# Side-chain requirements for a nanobody against a DUF3572 protein

A helical surface that mixes nonpolar side chains with charged ones poses a chemical problem: a binder must shield the former from water without leaving the latter buried and unpaired. Here that surface belonged to the DUF3572 domain-containing protein of Aurantimonas sp. CSK15Z-1, and the binder was a nanobody (VHH).

Target sequence, possibly one domain of the protein: MRRGGGEGDGEAEARAVARAILTWLAGEPDLLGRFLAISGARPDTLRGSVDDPGFLAGLVDFLMAHEPSLLAFCEATATPPERVVAAHYRLSGPAVDGS

Starting nanobody: EVQLLESGGGLVQPGGSLRLSCAASGRTSGTLIMAWFRQAPGKERELVSEILALVWTNYADSVKGRFTISRDNSKNTLYLQMNSLKPEDTAVYYCNALAQENGRFVAYWGQGTLVTVSS

Folding the sequences together gives this model.
């Protein structure tokens, strides 16, 4: 019996991880500036970005590309690194089929 | 929780300037985006400007070049410098904070400060 959610706990959890990354980056001005400099897509508003799937995937990808930053985030927020890895695979949807 | 208190509104002539302040207090850690919204009589509330950390700002087209958002982290205070004011800027201005709580974002609002631009 389905409860109607195709975006079960896994997708919601992945978005929550990405949002935690953004919140953590807000206290890391140098890293945040680097992310914004390499981000090619920007939503019309900053507050819209927290719900944009591409922006959220980009946040996770950014942290995954630099292990020291990933580990710093995980330590600071008590987030197991495997949760970030899981979020990466969930939020990078089109690449899953192409690769 | 976050409490927001706006100040600095008032009556000003067209072409004049005002600076709005928004003092944030309470549990301000986790606050991601701060913003100014405004609501003119009979209209829907609209985003005026927003800031993420100190590096990313956004402005409504109608205020670009005239308004400047800024933030003083040492005072937990958000500012809006409003120059070259026009009658259409007349509105109640609201401070807003978007904070992360338990994996969700929660919006907090001030009570507003009235800006009237009239000759």
């Amino acid at each position: 019996m389905r409860r109607g959610g195709g975006e079960g706990d896994g997708e919601a959890e992945a978005r929550a991880v990405a949002r935690a990354i953004l919140t953590w980056l807000a206290g890391e001005p140098d890293l945040l500036g680097r992310f914004l400099a390499i981000s090619g897509a920007r939503p019309d508003t900053l507050r819209g970005s927290v719900d944009d799937p591409g922006f959220l995937a980009g946040l996770v990808d950014f942290l995954m590309a630099h292990e020291p930053s990933l580990l710093a985030f995980c330590e600071a927020t008590a987030t197991p690194p495997e949760r970030v890895v899981a979020a990466h695979y969930r939020l990078s949807g089109p690449a899953v089929d192409g690769s | 929780e976050v409490q927001l208190l706006e100040s600095g509104g008032g009556l000003v002539q067209p072409g004049g300037s005002l600076r709005l302040s928004c003092a944030a207090s309470g549990r301000t850690s986790g606050t991601l985006i701060m913003a100014w919204f405004r609501q003119a009589p009979g209209k829907e509330r609209e985003l005026v400007s927003e800031i993420l950390a100190l590096v990313w700002t956004n402005y409504a087209d109608s205020v670009k070049g005239r308004f400047t958002i800024s933030r003083d982290n040492s005072k937990n205070t958000l500012y809006l410098q409003m120059n070259s004011l026009k009658p259409e800027d007349t509105a109640v201005y609201y401070c807003n904070a978007l904070a992360q709580e338990n994996g969700r974002f929660v919006a907090y609002w001030g009570q507003g400060t009235l800006v009237t631009v009239s000759s």

All structures and binding outcomes below were predicted computationally, and none was measured. Numbering runs sequentially along each chain and follows no antibody scheme. Each trial was made from, and compared with, the best design so far, called the baseline.

## The CDR loops and target Arg47

In the starting model, target Arg47 lay against binder Ile33, Phe37 and Leu98, formed a salt bridge with binder Glu50 and was hydrogen bonded to binder Asn96.

Trial 1 introduced Leu98His/Phe105Met in CDR3, and predicted affinity decreased. Binder Leu98 had rested on target Arg47, and Phe105 on target Arg19 and Val50, but the variant could not be placed reliably. A more polar side chain at 98 or the loss of the ring at 105 could have been responsible.

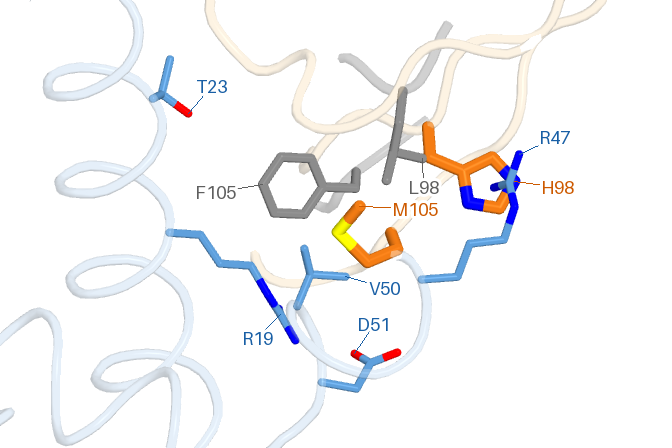
Leu98His/Phe105Met is shown near target Arg19, Arg47 and Val50, with old side chains gray, new ones orange and target residues blue. Only one of the repeated predictions is pictured each time, with dashes for its possible hydrogen bonds; the text counts only contacts that most of the models share.

In trial 2, Ile33Arg/Ala53Ile/Asn96Asp, one mutation in each CDR, was predicted to be severely damaging. The original residues had touched target Leu46 and Arg47 (Ile33), Ala26 (Ala53) and Arg47 (Asn96), and no dependable complex emerged without them. Arg33 may have repelled the target arginine, or Ile53 may have crowded the helix, but the effects were not separated.

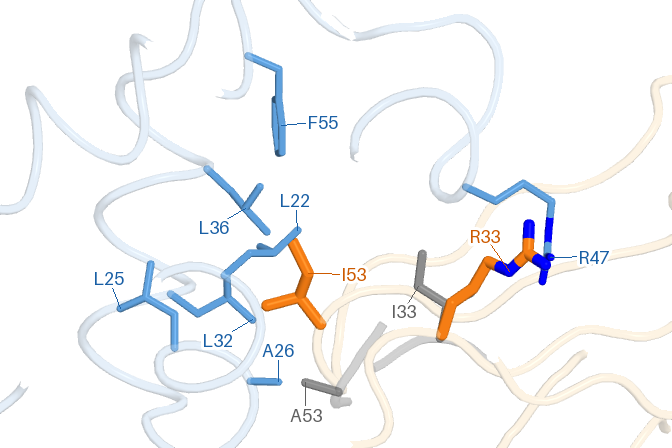
Ile33Arg and Ala53Ile are overlaid on the earlier pose near target Ala26, Leu32 and Arg47.

With Val55Pro in CDR2, trial 3, the modelled interaction got weaker. Binder Val55 had made no consistent target contact and the variant's placement was uncertain, so contacts did not explain the result. Proline restricts the backbone and may have distorted the loop.

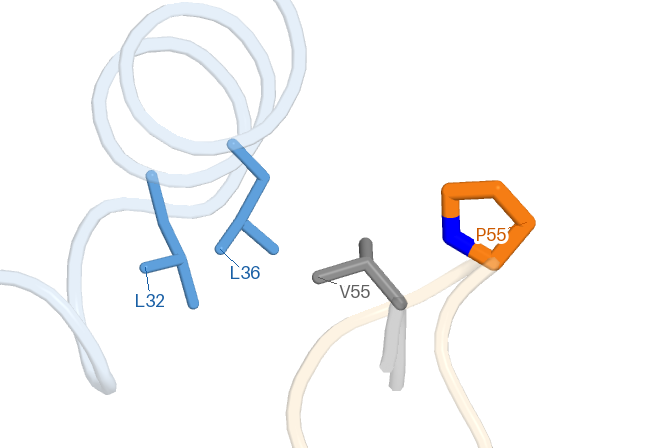
Val55Pro is superimposed on the earlier pose, with target Leu32 and Leu36.

Trial 4, Leu98Phe in CDR3, was predicted to strengthen binding greatly and became the baseline. Leucine had reached only target Arg47, whereas phenylalanine lay against both Arg47 and Val50. An aromatic ring offers a broad face to an arginine side chain, and its extra reach probably let it cover the nonpolar valine as well.

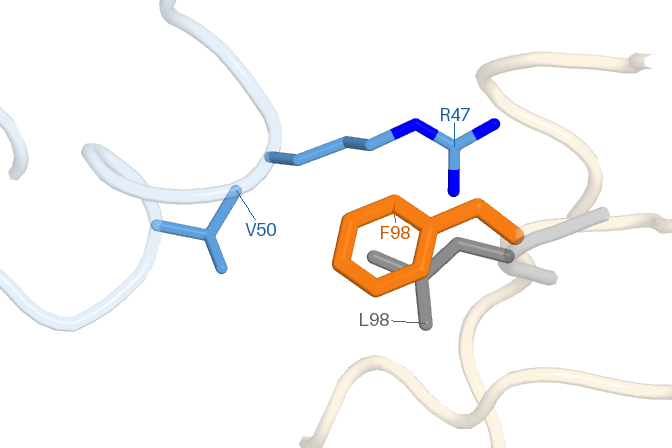
Leu98Phe is shown beside target Arg47 and Val50.

## The patches around target Leu36 and Arg19

Trial 5 combined Trp56Phe/Asn58Ser/Phe105Tyr and was computed to be unfavorable. In CDR2, Trp56 had spanned target Pro29, Leu32, Gly33, Leu36 and Pro43, of which the smaller Phe56 retained only Leu32 and Pro43. Binder Ser58 lost a marginal contact with target Asp44. In CDR3, Tyr105 preserved the packing against target Arg19, Leu22 and Val50 and added hydrogen bonds to Thr23 and the Arg19 backbone. Those bonds were evidently not enough to make the combination pay.

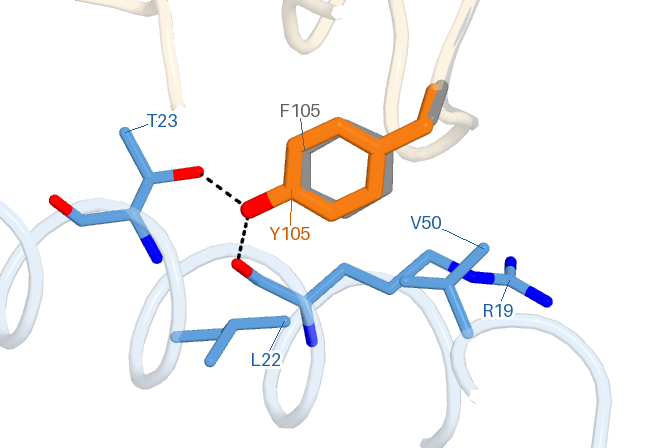
Phe105Tyr is shown among target Arg19, Leu22, Thr23 and Val50.

Predicted affinity also decreased in trial 6, with Trp56Phe/Asn58Ser alone. Binder Phe56 again covered only target Leu32 and Pro43, while Ser58 grazed target Asp44 as asparagine had. The tyrosine was therefore not needed for a loss, and reduced coverage of the nonpolar patch was the likelier cause.

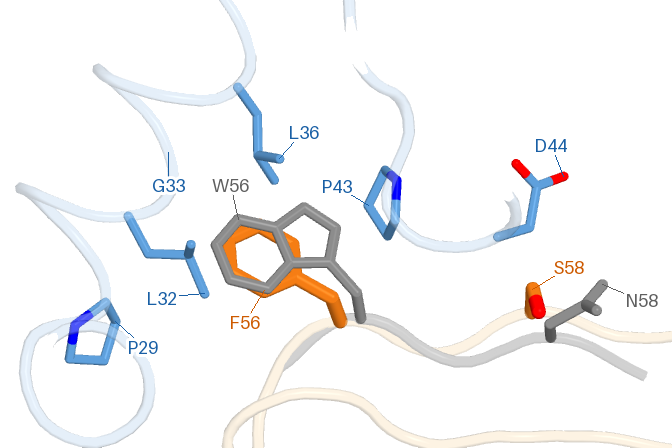
Trp56Phe/Asn58Ser is shown with target Pro29, Leu32, Gly33, Leu36, Pro43 and Asp44.

Phe105Asn, trial 7, made the modelled interaction much weaker. The binder's ring had covered target Leu22, Val50 and Arg19, and with asparagine no reliable binding arrangement was found. A short, polar amide presumably could not replace that nonpolar surface.

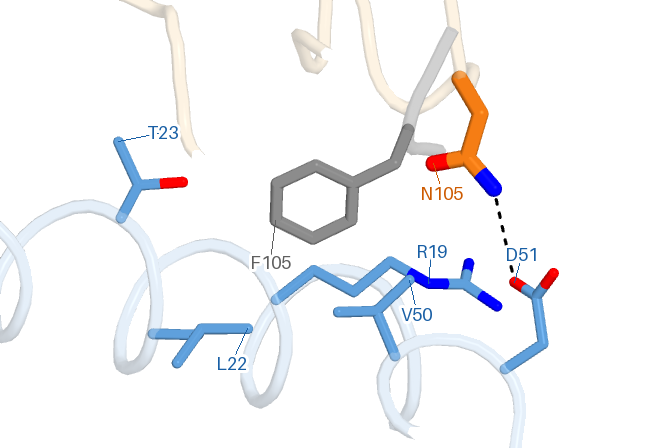
Phe105Asn is shown near target Arg19, Leu22, Thr23 and Val50.

In trial 8, Gly30Asp/Gln100Leu was predicted to be advantageous, and both mutations were carried forward. In CDR3, Gln100 had leaned on target Arg19 and hydrogen bonded to Thr23. Leucine gave up that bond but packed against target Ala20 as well as Arg19. In CDR1, position 30 only brushed target Thr23 before and after. The contacts suggested that nonpolar packing was worth more here than the hydrogen bond, although a contribution from the added negative charge could not be excluded.

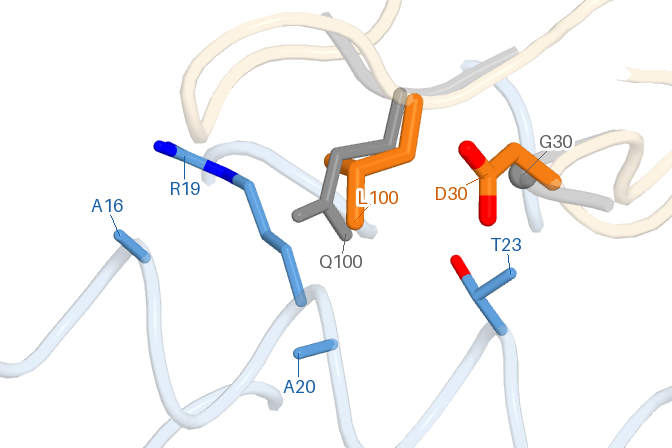
Gly30Asp/Gln100Leu is shown along target Ala16, Arg19, Ala20 and Thr23.

## The CDR2 face

Trial 9 tested Asn58Ser by itself, and predicted affinity was essentially unchanged, so the baseline stood. Both small polar residues made only glancing contact with target Asp44. This supported the inference that Trp56Phe had caused the loss in trial 6.

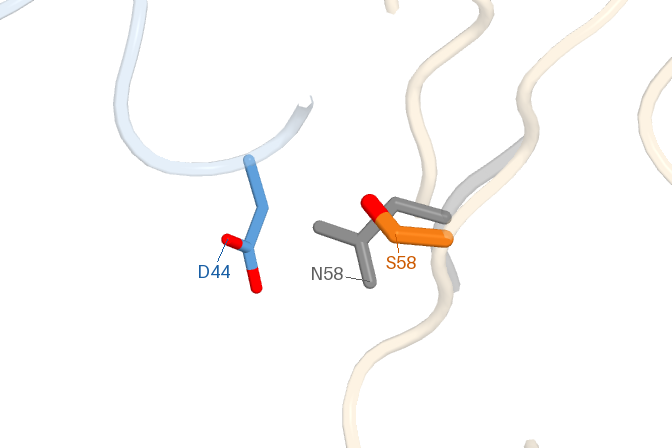
Asn58Ser is shown next to target Asp44.

Glu50Lys/Trp56Phe/Leu100Gly, trial 10, was computed to be highly unfavorable. The variant had no well-defined position on the target. Lysine put a positive charge where glutamate had paired with target Arg47, phenylalanine shrank the ring over the target's Leu36 patch, and glycine removed the side chain that met target Arg19 and Ala20. Charge repulsion was a plausible cause, but all three mutations could have contributed.

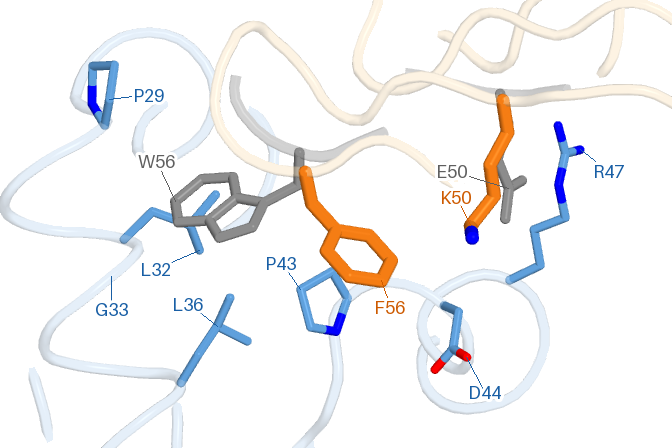
Glu50Lys and Trp56Phe are overlaid on the earlier pose near target Leu32, Leu36, Pro43 and Arg47.

Trial 11 introduced Ala53Gly/Trp56Phe/Asn58Ser, and the modelled interaction got stronger, so all three entered the baseline. Binder Ala53 had pressed against target Ala26, which glycine scarcely touched, and neighboring binder Leu54 gained contacts with target Gly27 and Pro29. Binder Phe56 lacked tryptophan's contact with target Pro29 but this time kept Leu32, Gly33, Leu36 and Pro43. Position 58 remained marginal.

Because Trp56Phe/Asn58Ser had been unfavorable earlier, glycine may have let the loop settle differently, through its smaller size or greater backbone freedom. However, Ala53Gly was never tested alone, and the baseline had changed since trial 6.

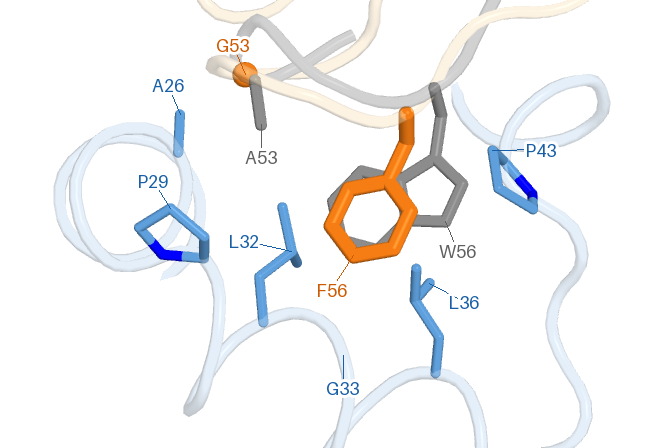
Ala53Gly and Trp56Phe are shown with target Ala26, Pro29, Leu32, Gly33, Leu36 and Pro43.

## CDR1 and the surfaces around target Ala26 and Val50

In trial 12, Ile33Lys in CDR1 was predicted to weaken binding sharply. Isoleucine had packed against target Arg47, and the lysine variant yielded no trustworthy complex. As with arginine in trial 2, a positive charge replaced a nonpolar neighbor of the target arginine, probably adding repulsion while costing packing.

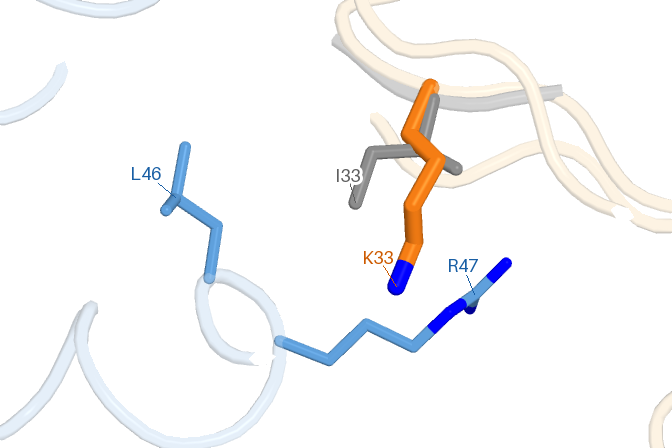
Ile33Lys is superimposed on the earlier pose beside target Leu46 and Arg47.

Ser29Thr, trial 13, was predicted to be tolerated but offered no clear gain and was not kept. Either residue at this CDR1 position only skirted target Thr23, so the added methyl group apparently had little to engage.

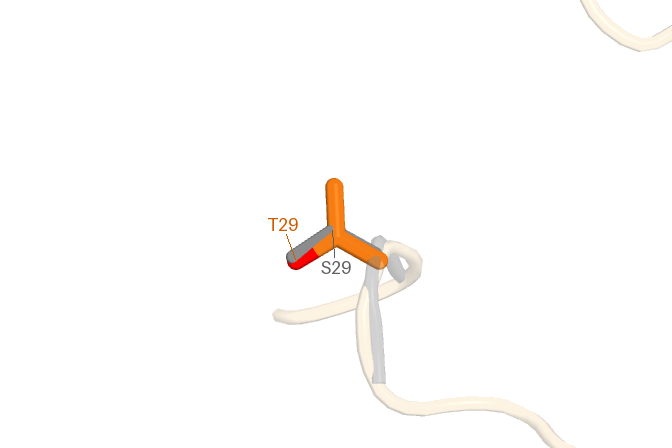
Ser29Thr is shown with no target residue close enough to be drawn.

Predicted affinity decreased steeply with Phe98Gln in trial 14. Glutamine still lay against target Arg47 but no longer reached Val50. The change also extended to CDR2, where Leu54 lost target Gly27 and Pro29 while Phe56 picked up Pro29. Together with the leucine and histidine variants, this suggested that position 98 needed both size and nonpolar character, perhaps partly to hold the binder's orientation.

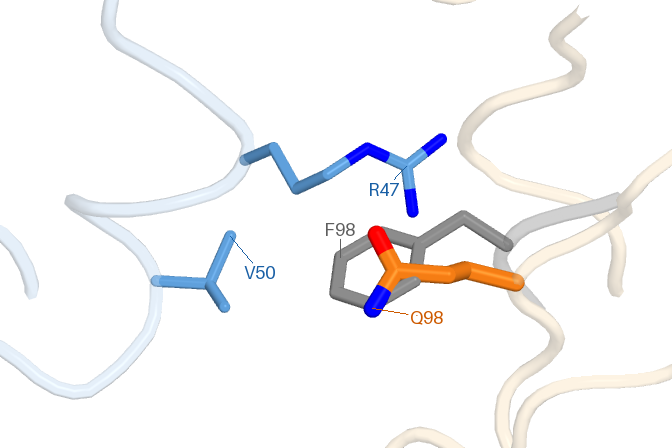
Phe98Gln is shown beside target Arg47 and Val50.

Trial 15, Gly53Phe in CDR2, was computed to be strongly unfavorable. Where glycine had hardly met target Ala26, the ring contacted target Leu22, Ala26, Leu32, Pro43 and Leu46, and binder Leu32 and Ile33 gained contact with target Leu46. However, binder Leu52 lost target Leu32, and binder Leu54 lost target Gly27 and Pro29. The bulky ring seemed to win its contacts by displacing the rest of the loop.

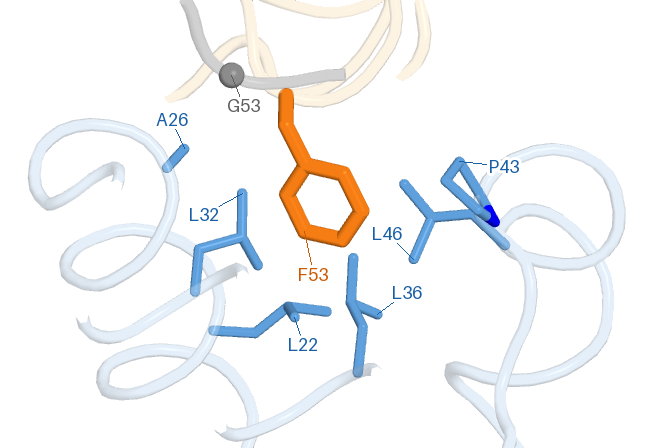
Gly53Phe is shown among target Leu22, Ala26, Leu32, Leu36, Pro43 and Leu46.

With Thr31Phe/Gly53Asn/Phe105Val in trial 16, the modelled interaction got far weaker. Binder Thr31 had lightly touched target Thr23 and Ala26, Gly53 had grazed Ala26, and Phe105 had covered target Arg19, Leu22 and Val50. The variant could not be positioned with confidence. Enlarging residue 53 and shrinking residue 105 both echoed earlier losses, but no single mutation could be blamed.

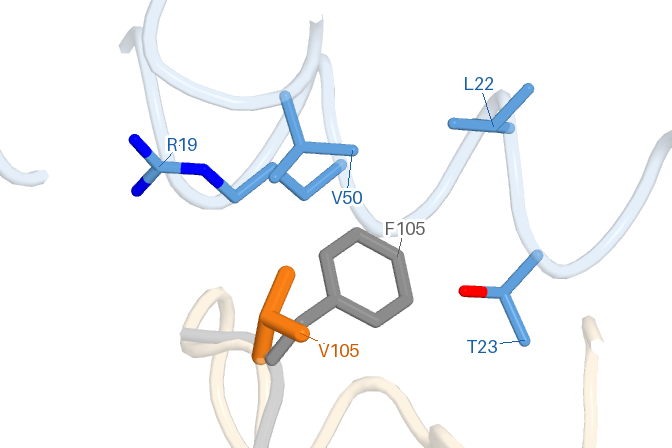
Phe105Val is overlaid on the earlier pose near target Arg19, Leu22, Thr23 and Val50.

## The interface as a whole

The best design came from trial 11 and carried Gly30Asp/Ala53Gly/Trp56Phe/Asn58Ser/Leu98Phe/Gln100Leu. Its interface was modelled with confidence, and its predicted binding was far stronger than that of the starting nanobody.

Final sequence: EVQLLESGGGLVQPGGSLRLSCAASGRTSDTLIMAWFRQAPGKERELVSEILGLVFTSYADSVKGRFTISRDNSKNTLYLQMNSLKPEDTAVYYCNAFALENGRFVAYWGQGTLVTVSS

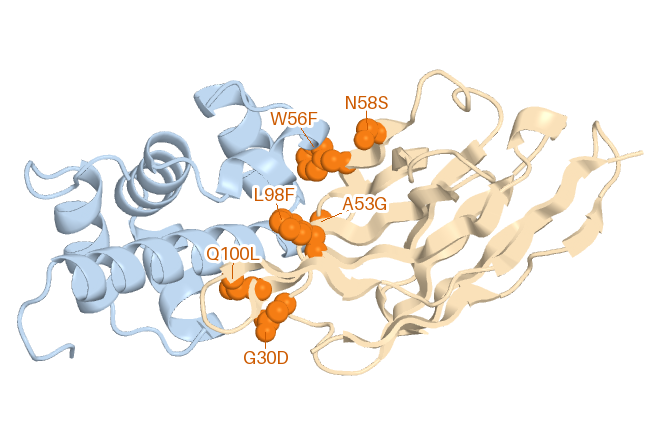
The final complex is shown with the target pale blue, the binder pale orange and side chains that differ from the start as orange spheres.

The predictions favored a binder that surrounded target Arg47 with nonpolar Ile33, Phe37 and Phe98, while supplying an acidic partner at 50 and a hydrogen-bonding one at 96. They favored large nonpolar rings at binder positions 98 and 105, both meeting target Val50, with Leu98Phe the clearest single gain. Binder Leu100 appeared to suit target Arg19 and Ala20, although it was introduced together with Asp30.

In CDR2, the preferred combination was glycine at 53 with nonpolar Leu52, Leu54, Val55 and Phe56 spread over the target surface around Pro29, Leu32, Leu36 and Pro43. Phenylalanine at 56 was part of a gain only alongside Gly53, while peripheral binder positions 29 and 58 accepted conservative changes.

The predictions argued against positive charge near target Arg47, polar replacements for the rings such as Gln98 or Asn105, bulk at binder position 53 and proline at 55. Extra contacts or hydrogen bonds at one position did not raise predicted affinity when packing was lost elsewhere in the binder's CDR2.